The target is a MerR family transcriptional regulator from an unclassified Pelosinus.

Target sequence, possibly a single domain: MIPTIGRLASKFNLSRSTLRYYDSIGVLSPIKRGKGNYRIYSEEDCKRLEQIANYRQIGLSLQEIKEILDNKICIAALSLKTN

Starting binder: MSIKERFLKFMKKNFPNPIILKKFAKLAEDPEELKKLEEALKEFEEIMKIKDKKERNSKLAEAFARLIVEAFPDDKQIKKAAREAIKKFLRKNQ

Modelled complex:
């Protein structure tokens, strides 16, 4: 049961455009593309999206979330950002 | 030590912030909320058994963020405090 972009978007009350944007900036990328180039997500991608949603709800930026989840925390960048 | 005291001690050690401590202390006065905090503390204690420091710290920050959202869904003040506490925790434990 690998979720498609449409099923994943519906589960999290997000638009497909939002998930395409997450892919474009690298915060959530599908594990592969199927025939016709459609996005295929894994169960691990579902868990990562849940993490993204929770961090967004406390007001972290998508860039901050990407850095946290990729284990690339830059102390200077995090401390200097006010938004 | 009571569940409330154990929970607040864990928060003080890992996410020290007077706003966070005060709001959880107030929340713990409600027995139904205290049961939820006990379940959260159990999850935190299981995460602390993880030997890999990077994995442990990441999972703890995630569990803390989830608890803040679940316990205080509409509280902007604690959410701001939580963002700062998470950044500080991850920076300090890297």
């Amino acid at each position: 049961m690998i979720p498609t972009i449409g099923r994943l978007a519906s589960k999290f009350n997000l638009s497909r455009s939002t998930l395409r944007y997450y892919d474009s900036i690298g915060v959530l990328s599908p594990i592969k593309r199927g025939k016709g180039n459609y996005r295929i997500y894994s169960e691990e991608d579902c868990k990562r999206l849940e993490q993204i949603a929770n961090y967004r709800q406390i007001g972290l930026s998508l860039q901050e979330i990407k850095e946290i989840l990729d284990n690339k925390i830059c102390i200077a960048a995090l401390s200097l950002k006010t938004n | 030590m009571s569940i409330k005291e154990r929970f607040l001690k864990f928060m003080k050690k890992n996410f020290p912030n007077p706003i966070i401590l005060k709001k959880f202390a107030k929340l713990a006065e409600d027995p139904e909320e205290l049961k939820k905090l006990e379940e959260a503390l159990k999850e935190f204690e299981e995460i602390m058994k993880i030997k890999d420091k990077k994995e442990r710290n990441s999972k703890l920050a995630e569990a803390f963020a989830r608890l803040i959202v679940e316990a205080f869904p509409d509280d902007k003040q604690i959410k701001k405090a939580a963002r700062e506490a998470i950044k500080k925790f991850l920076r300090k434990n890297q």

All structures and binding outcomes here come from a model, and none has been measured.

## Step 1: S58V

What does S58V do in the binder's fourth helix?

Prediction: The design is more likely to bind, by the model. Serine only grazes target Y55, while valine also brushes target I68 and N71. Binder V69 gains packing against target N54, though binder K79 and R83 lose hydrogen bonds to the target backbone. A small nonpolar group may suit this partly hydrophobic spot. This design becomes the current lead.

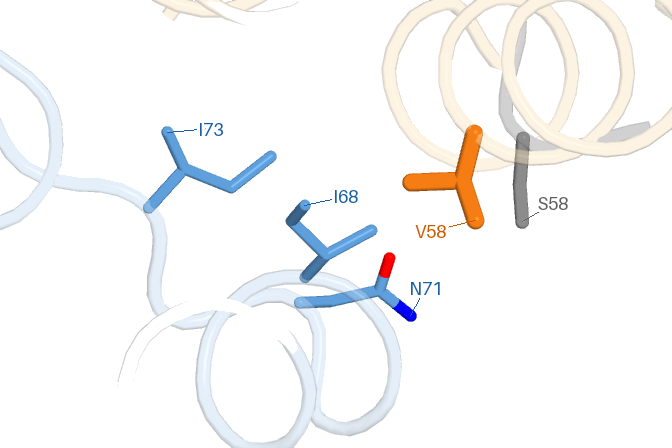
S58V near target I68, N71 and I73, with the old side chain gray, the new one orange and target residues blue. Dashes in these pictures mark polar contacts in a single prediction; the text counts only contacts that most of the models share.

## Step 2: E62K

What happens when E62K reverses a charge one turn along the helix?

Prediction: Predicted affinity is far lower. Glutamate hydrogen-bonds to target Q51 and packs against Q51 and Y55. With lysine, the model cannot place the binder reliably, so there are no new contacts to inspect. A long, positive side chain may fit poorly here. E62 stays.

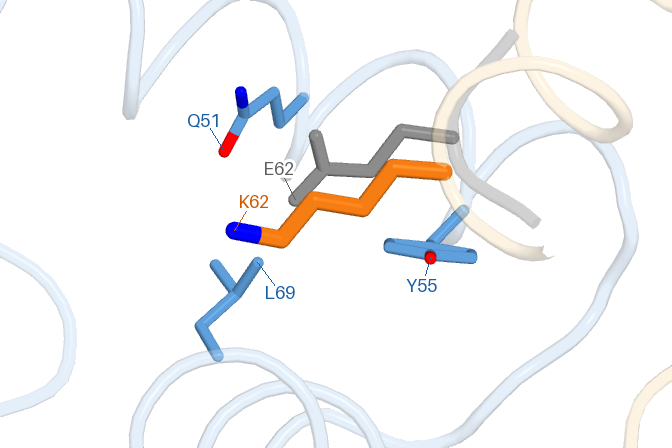
E62K with target Q51, Y55 and L69.

## Step 3: E62A

How does the same position take the much smaller E62A?

Prediction: The predicted effect is positive. Alanine gives up the hydrogen bond to target Q51 and the packing on Y55, but still rests against Q51 and keeps a backbone hydrogen bond to Y55. Binder R83 regains its bond to the backbone of target I58. Burying glutamate's charge may have cost more than its contacts repaid. The current lead now carries V58 and A62.

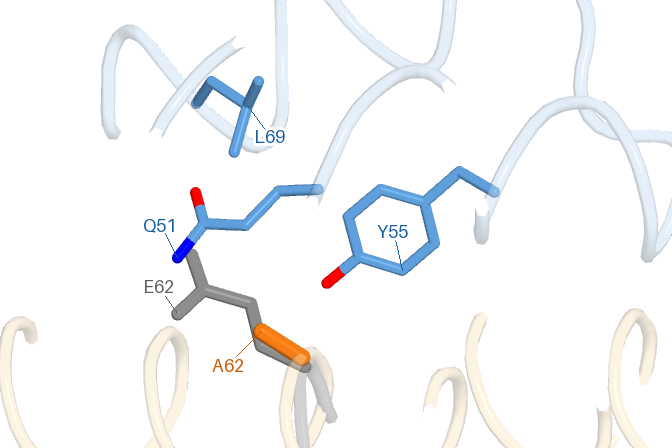
E62A with target Q51, Y55 and L69.

## Step 4: A61S

What comes of adding a hydroxyl next door, with A61S?

Prediction: The binder is less likely to bind, by the model. Serine turns a faint touch on target Y55 into a hydrogen bond, and its neighbors rearrange. Binder V58 gains a backbone bond to Y55 as A62 loses one, and binder A65 shifts from Y55 to target I58. The new bond apparently does not pay for the reshuffle. The replacement is set aside.

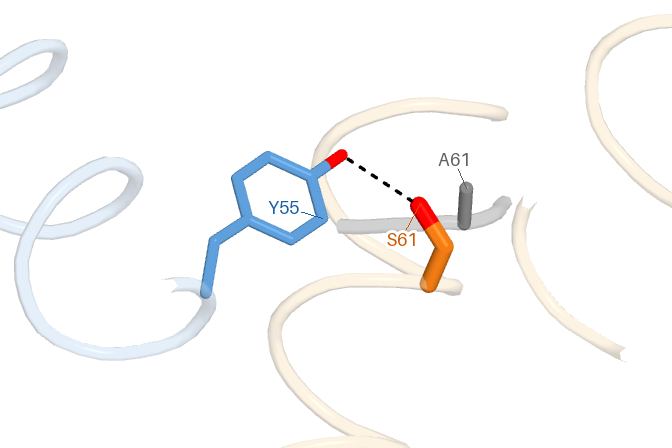
A61S beside target Y55.

## Step 5: R66K

Does it matter if R66K trades one positive residue for another on helix 4?

Prediction: Predicted affinity is about the same. Arginine forms a salt bridge with target E50, whereas lysine only skims target E50 and N54. That particular bridge seems dispensable, at least while the charge remains. The current lead keeps R66.

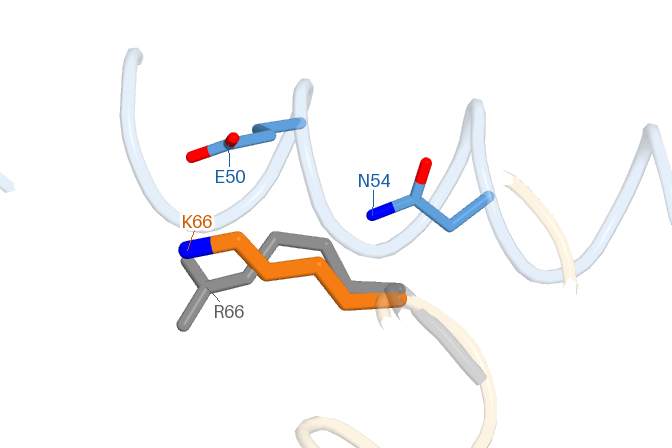
R66K with target E50 and N54.

## Step 6: A65K and R83S

How do A65K on helix 4 and R83S on helix 5 fare together?

Prediction: The predicted effect is strongly negative, and no dependable complex emerges. In the current lead, A65 packs against target Y55, while R83 bonds to the backbone of target I58 and lies along I58, G59 and L60. Lysine could crowd the first site, and serine is probably too short for the second, but their effects cannot be separated. Neither is kept.

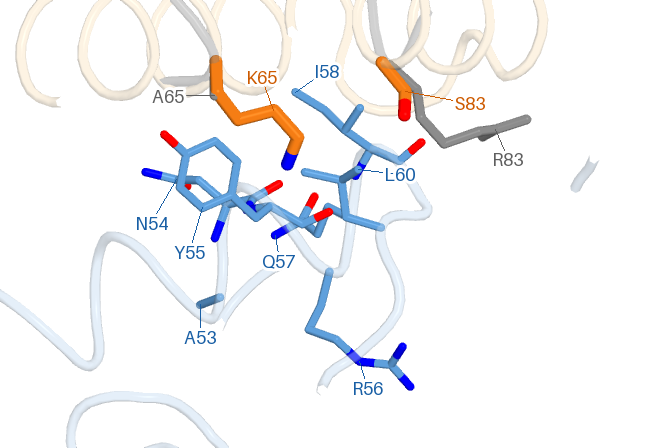
A65K and R83S laid onto the earlier design's pose, with target N54, Y55, Q57, I58 and L60.

## Step 7: R83K and L90I

What about two conservative replacements on helix 5, R83K and L90I?

Prediction: By the model, binding is about as likely as before. Lysine still lies against target G59 and L60, and its backbone hydrogen bond goes to G59 instead of I58. Isoleucine packs on target I68 as leucine does. Each appears to take over its predecessor's job, and the current lead is unchanged.

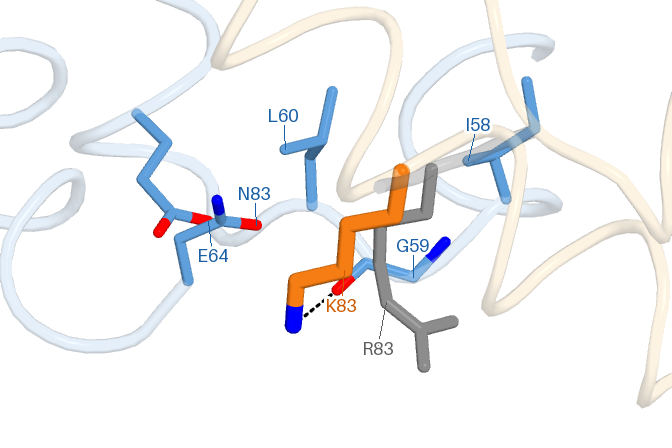
R83K with target I58, G59, L60 and E64.

## Step 8: K54N and R66Q

What follows when K54N and R66Q remove two positive charges from helix 4?

Prediction: Predicted affinity is lower. Binder position 54 remains marginal, brushing target I73 as well as N71. Glutamine at 66 loses the salt bridge to target E50 and only grazes target N54. Since lysine was tolerated without the bridge, positive charge near E50 may be what counts, although K54N could also contribute. Both are dropped.

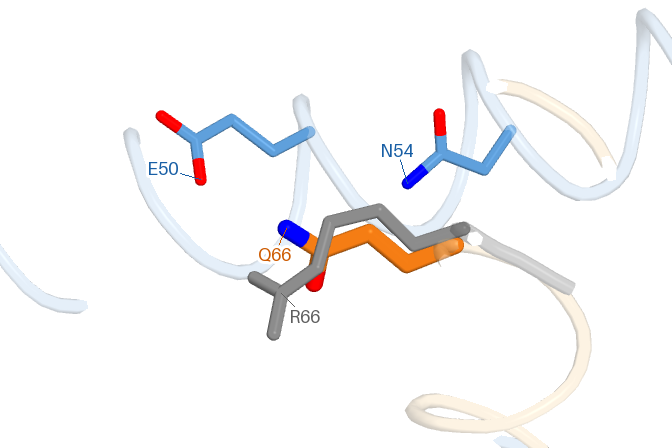
R66Q with target E50 and N54.

## Step 9: R83Q

What is the effect of a neutral polar residue on helix 5, through R83Q?

Prediction: The design is much less likely to bind, by the model. The contacts do little to explain this, as glutamine keeps the backbone hydrogen bond to target I58 and the packing along I58, G59 and L60. With lysine tolerated in step 7, positive charge is the likely missing ingredient, perhaps because target E64 is close by. R83 stays.

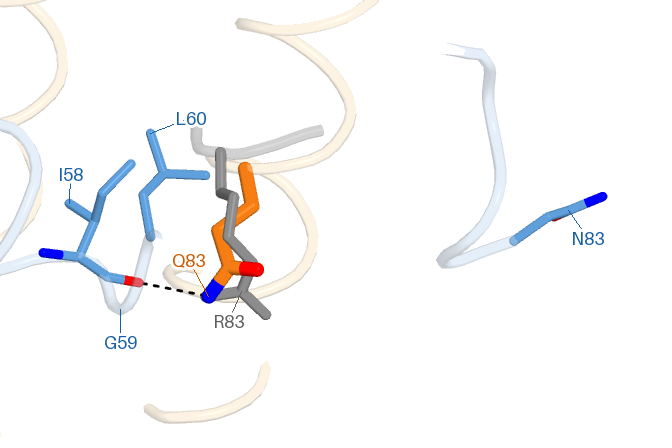
R83Q with target I58, G59 and L60.

## Step 10: A62N

How does A62N, a short amide on helix 4, compare with alanine?

Prediction: The predicted effect is neutral. Asparagine hydrogen-bonds to target N54 and the backbone of Q51, and packs against Q51, N54 and Y55. Elsewhere, binder V69 loses its packing on target N54, and binder K87 on target L60. Those losses, plus the cost of stripping water from an amide, may cancel the gains. The current lead retains A62.

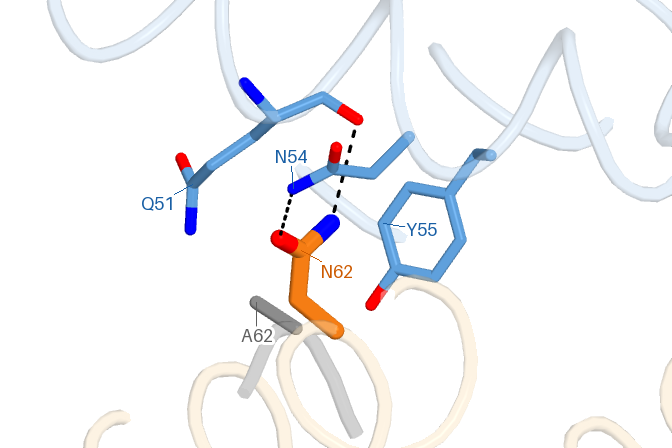
A62N with target Q51, N54 and Y55.

## Step 11: I68Q

What if I68Q makes a hydrophobic position on helix 4 polar?

Prediction: Predicted affinity falls sharply. The binder's isoleucine packs against target I58, which glutamine hardly reaches. Binder V69 also loses its packing on target N54 and I58. Target I58 probably needs a close nonpolar partner, and an amide is a poor substitute. The isoleucine remains.

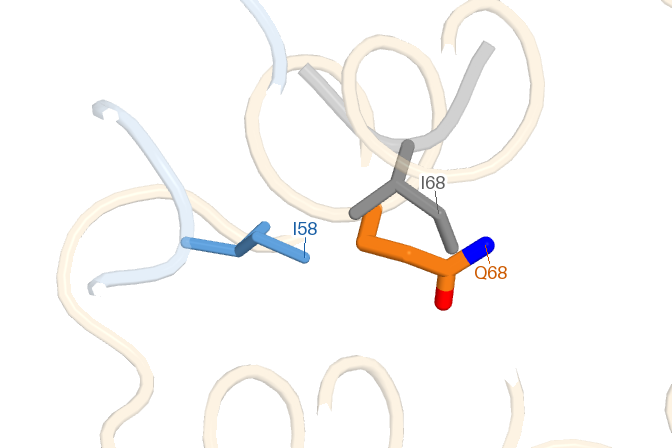
I68Q beside target I58.

## Step 12: K54L

And if K54L makes a charged position on the same helix hydrophobic?

Prediction: The model finds binding neither more nor less likely. Leucine packs against target N71, which lysine merely brushes, and binder Q94 gains a bond to the backbone of target I73. However, binder E70 now sits near the like-charged target E50. The changes may offset each other, or this edge may matter little. K54 stays.

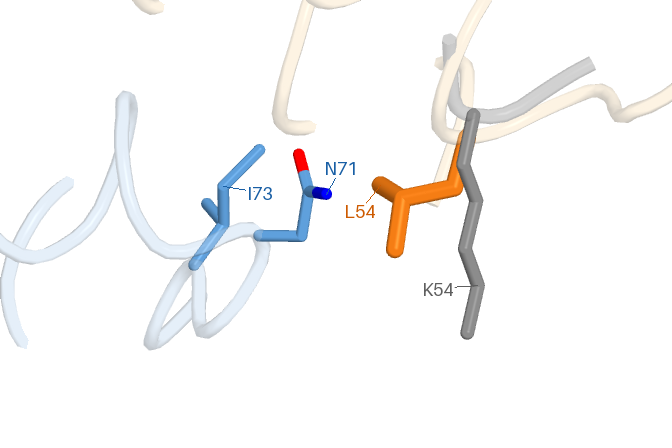
K54L with target N71 and I73.

## Step 13: A65L and E84K

What do A65L on helix 4 and E84K on helix 5 do as a pair?

Prediction: The predicted effect is heavily negative, with no trustworthy binding arrangement. Binder E84 has no steady target contact, whereas A65 sits against target Y55. Both variants that enlarge position 65 lose a reliable pose, suggesting limited room, though each includes a second replacement. The pair is discarded.

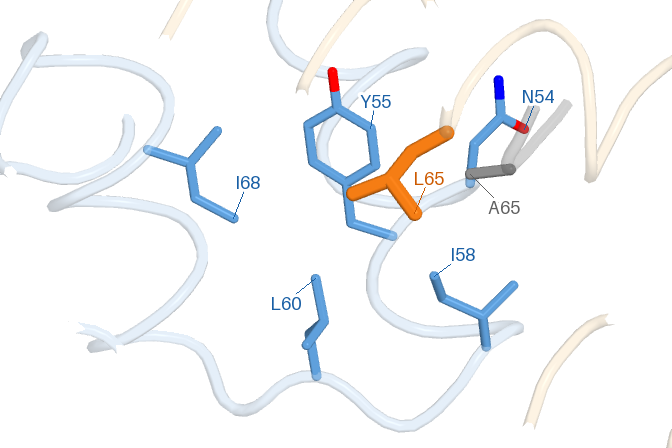
A65L with target N54, Y55, I58, L60 and I68.

## Step 14: I68Y and E84D

How does an aromatic ring on helix 4, I68Y, fare alongside E84D?

Prediction: Predicted affinity is much lower. Tyrosine still packs against target I58, and position 84 stays clear of the target. Binder R83, however, loses its bond to the I58 backbone. The bulky ring may disturb the fit, although aspartate, a poor helix former, could share the blame. Neither is carried forward.

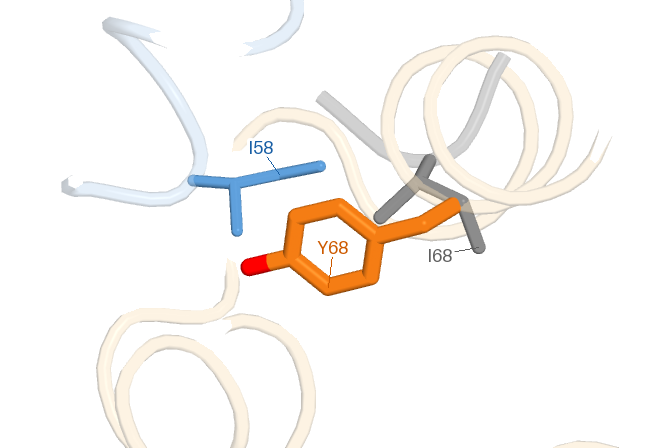
I68Y beside target I58.

## Step 15: A61S and A62N

What happens when A61S and A62N are made together?

Prediction: The binder is more likely to bind, by the model. Serine hydrogen-bonds to target Y55. Asparagine bonds to target N54 and the Q51 backbone, and extends alanine's packing on Q51 to N54 and Y55. Binder V58 gains a backbone bond to Y55, and binder A65 moves from Y55 to target I58.

Separately, A61S had a negative predicted effect and A62N a neutral one, so the gain belongs to the combination. Each alone brings A65 against I58, and together they may better support that shared arrangement. Both join V58 in the current lead.

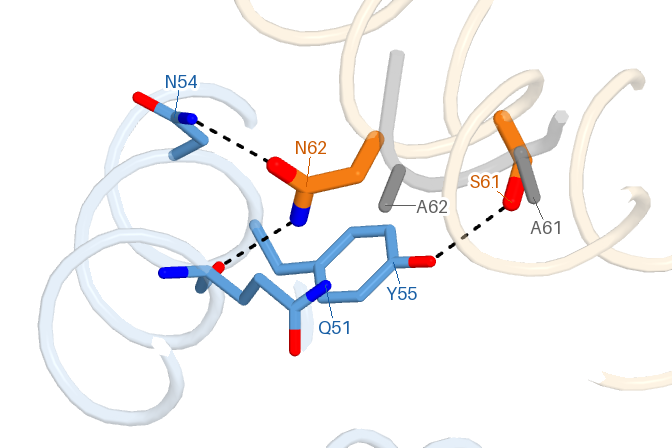
A61S and A62N with target Q51, N54 and Y55.

## Step 16: A82P

What does A82P do within helix 5?

Prediction: Predicted affinity drops steeply, and the model settles on no convincing complex. Alanine makes only slight contact with target I58, so the cause is probably structural. Proline cannot donate a backbone hydrogen bond and may distort the helix right beside binder R83. A82 stays.

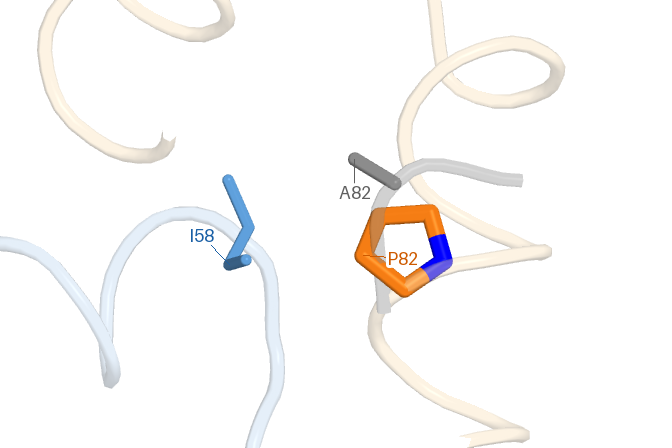
A82P laid onto the earlier design's pose, beside target I58.

## Step 17: I86V

Does trimming a side chain on helix 5 with I86V make a difference?

Prediction: The predicted effect is negligible. Isoleucine lightly touches target Y55 and I58, while valine packs on I58. Binder A82 also gains packing there, but binder K79 loses it and R83 loses its backbone bond. The helix seems to resettle into a comparable fit. The current lead keeps I86.

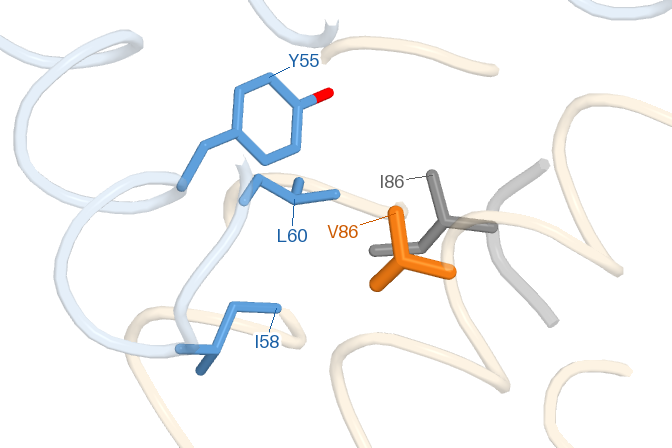
I86V with target Y55, I58 and L60.

## Step 18: V58F and K79Q

How does the binder respond to V58F on helix 4 with K79Q on helix 5?

Prediction: It is far less likely to bind, by the model. Phenylalanine packs against target I68, but the backbone hydrogen bond from position 58 to target Y55 disappears. Glutamine packs on target I58 just as lysine does. The ring may be too large for the arrangement around Y55, though this pair cannot isolate it. Both are left out.

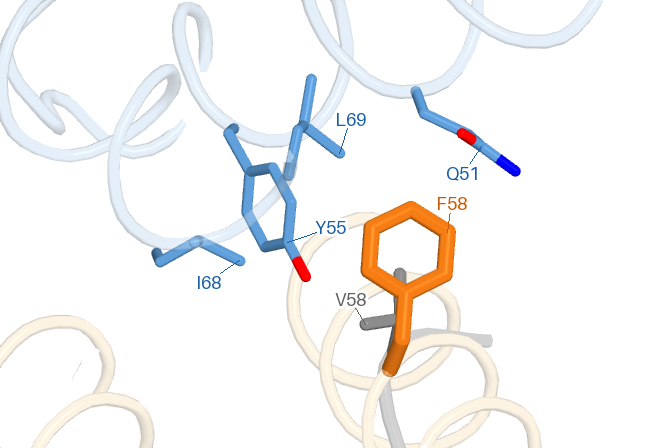
V58F with target Q51, Y55, I68 and L69.

## Step 19: K79L

What does K79L do on its own?

Prediction: Predicted affinity is essentially unchanged. Leucine packs against target I58 as lysine does, suggesting that this position needs a carbon chain more than a charge. That also points toward V58F as the main problem in step 18, without proving it. The current lead stands.

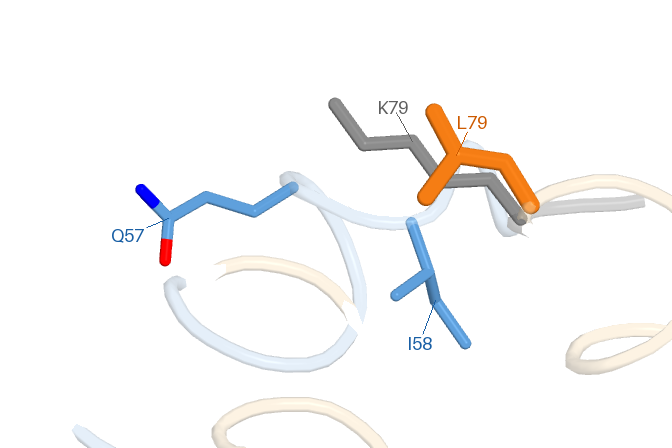
K79L with target Q57 and I58.

## What the target wants

The best design overall comes from step 15 and differs from the start by S58V, A61S and E62N. Its predicted affinity is far higher than the starting binder's, and the model is confident in its interface.

Final binder: MSIKERFLKFMKKNFPNPIILKKFAKLAEDPEELKKLEEALKEFEEIMKIKDKKERNVKLSNAFARLIVEAFPDDKQIKKAAREAIKKFLRKNQ

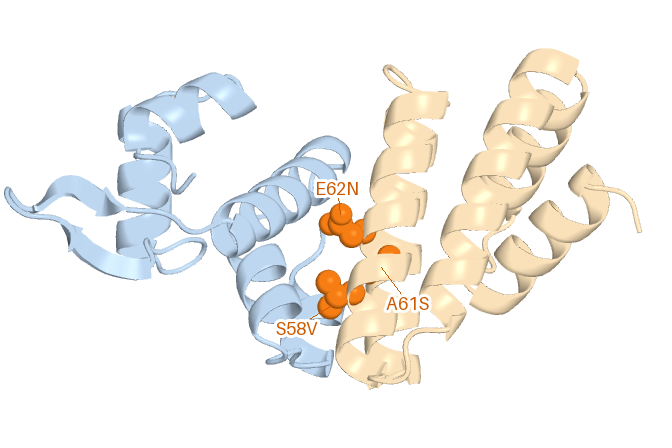
The final complex, with the target pale blue, the binder pale orange and the side chains that differ from the start as orange spheres.

The predictions favor a close fit of binder helices 4 and 5 around target Y55 and I58. Near Y55, they favor a small nonpolar valine at binder position 58, and serine at 61 paired with asparagine at 62, which also engages target Q51 and N54. Against target I58, they favor isoleucine at 68 and probably a residue as small as alanine at 65, while 79 and 86 accept other aliphatic side chains.

Binder position 83 appears to need a long, positive side chain along target I58 to L60, and positive charge may help at 66. Binder K87 pairs with target E64, and L90, R91 and Q94 extend the interface toward target I68, I73, I75 and S79, though their individual worth is not established.

The predictions argue against lysine at 62, glutamine at 68 or 83, proline at 82, and serine at 61 without its asparagine partner. Bulky residues at 58, 65 and 68 also look risky, though they were only tried alongside other replacements. Extra contacts alone do not guarantee higher predicted affinity, so neighboring positions are best judged together.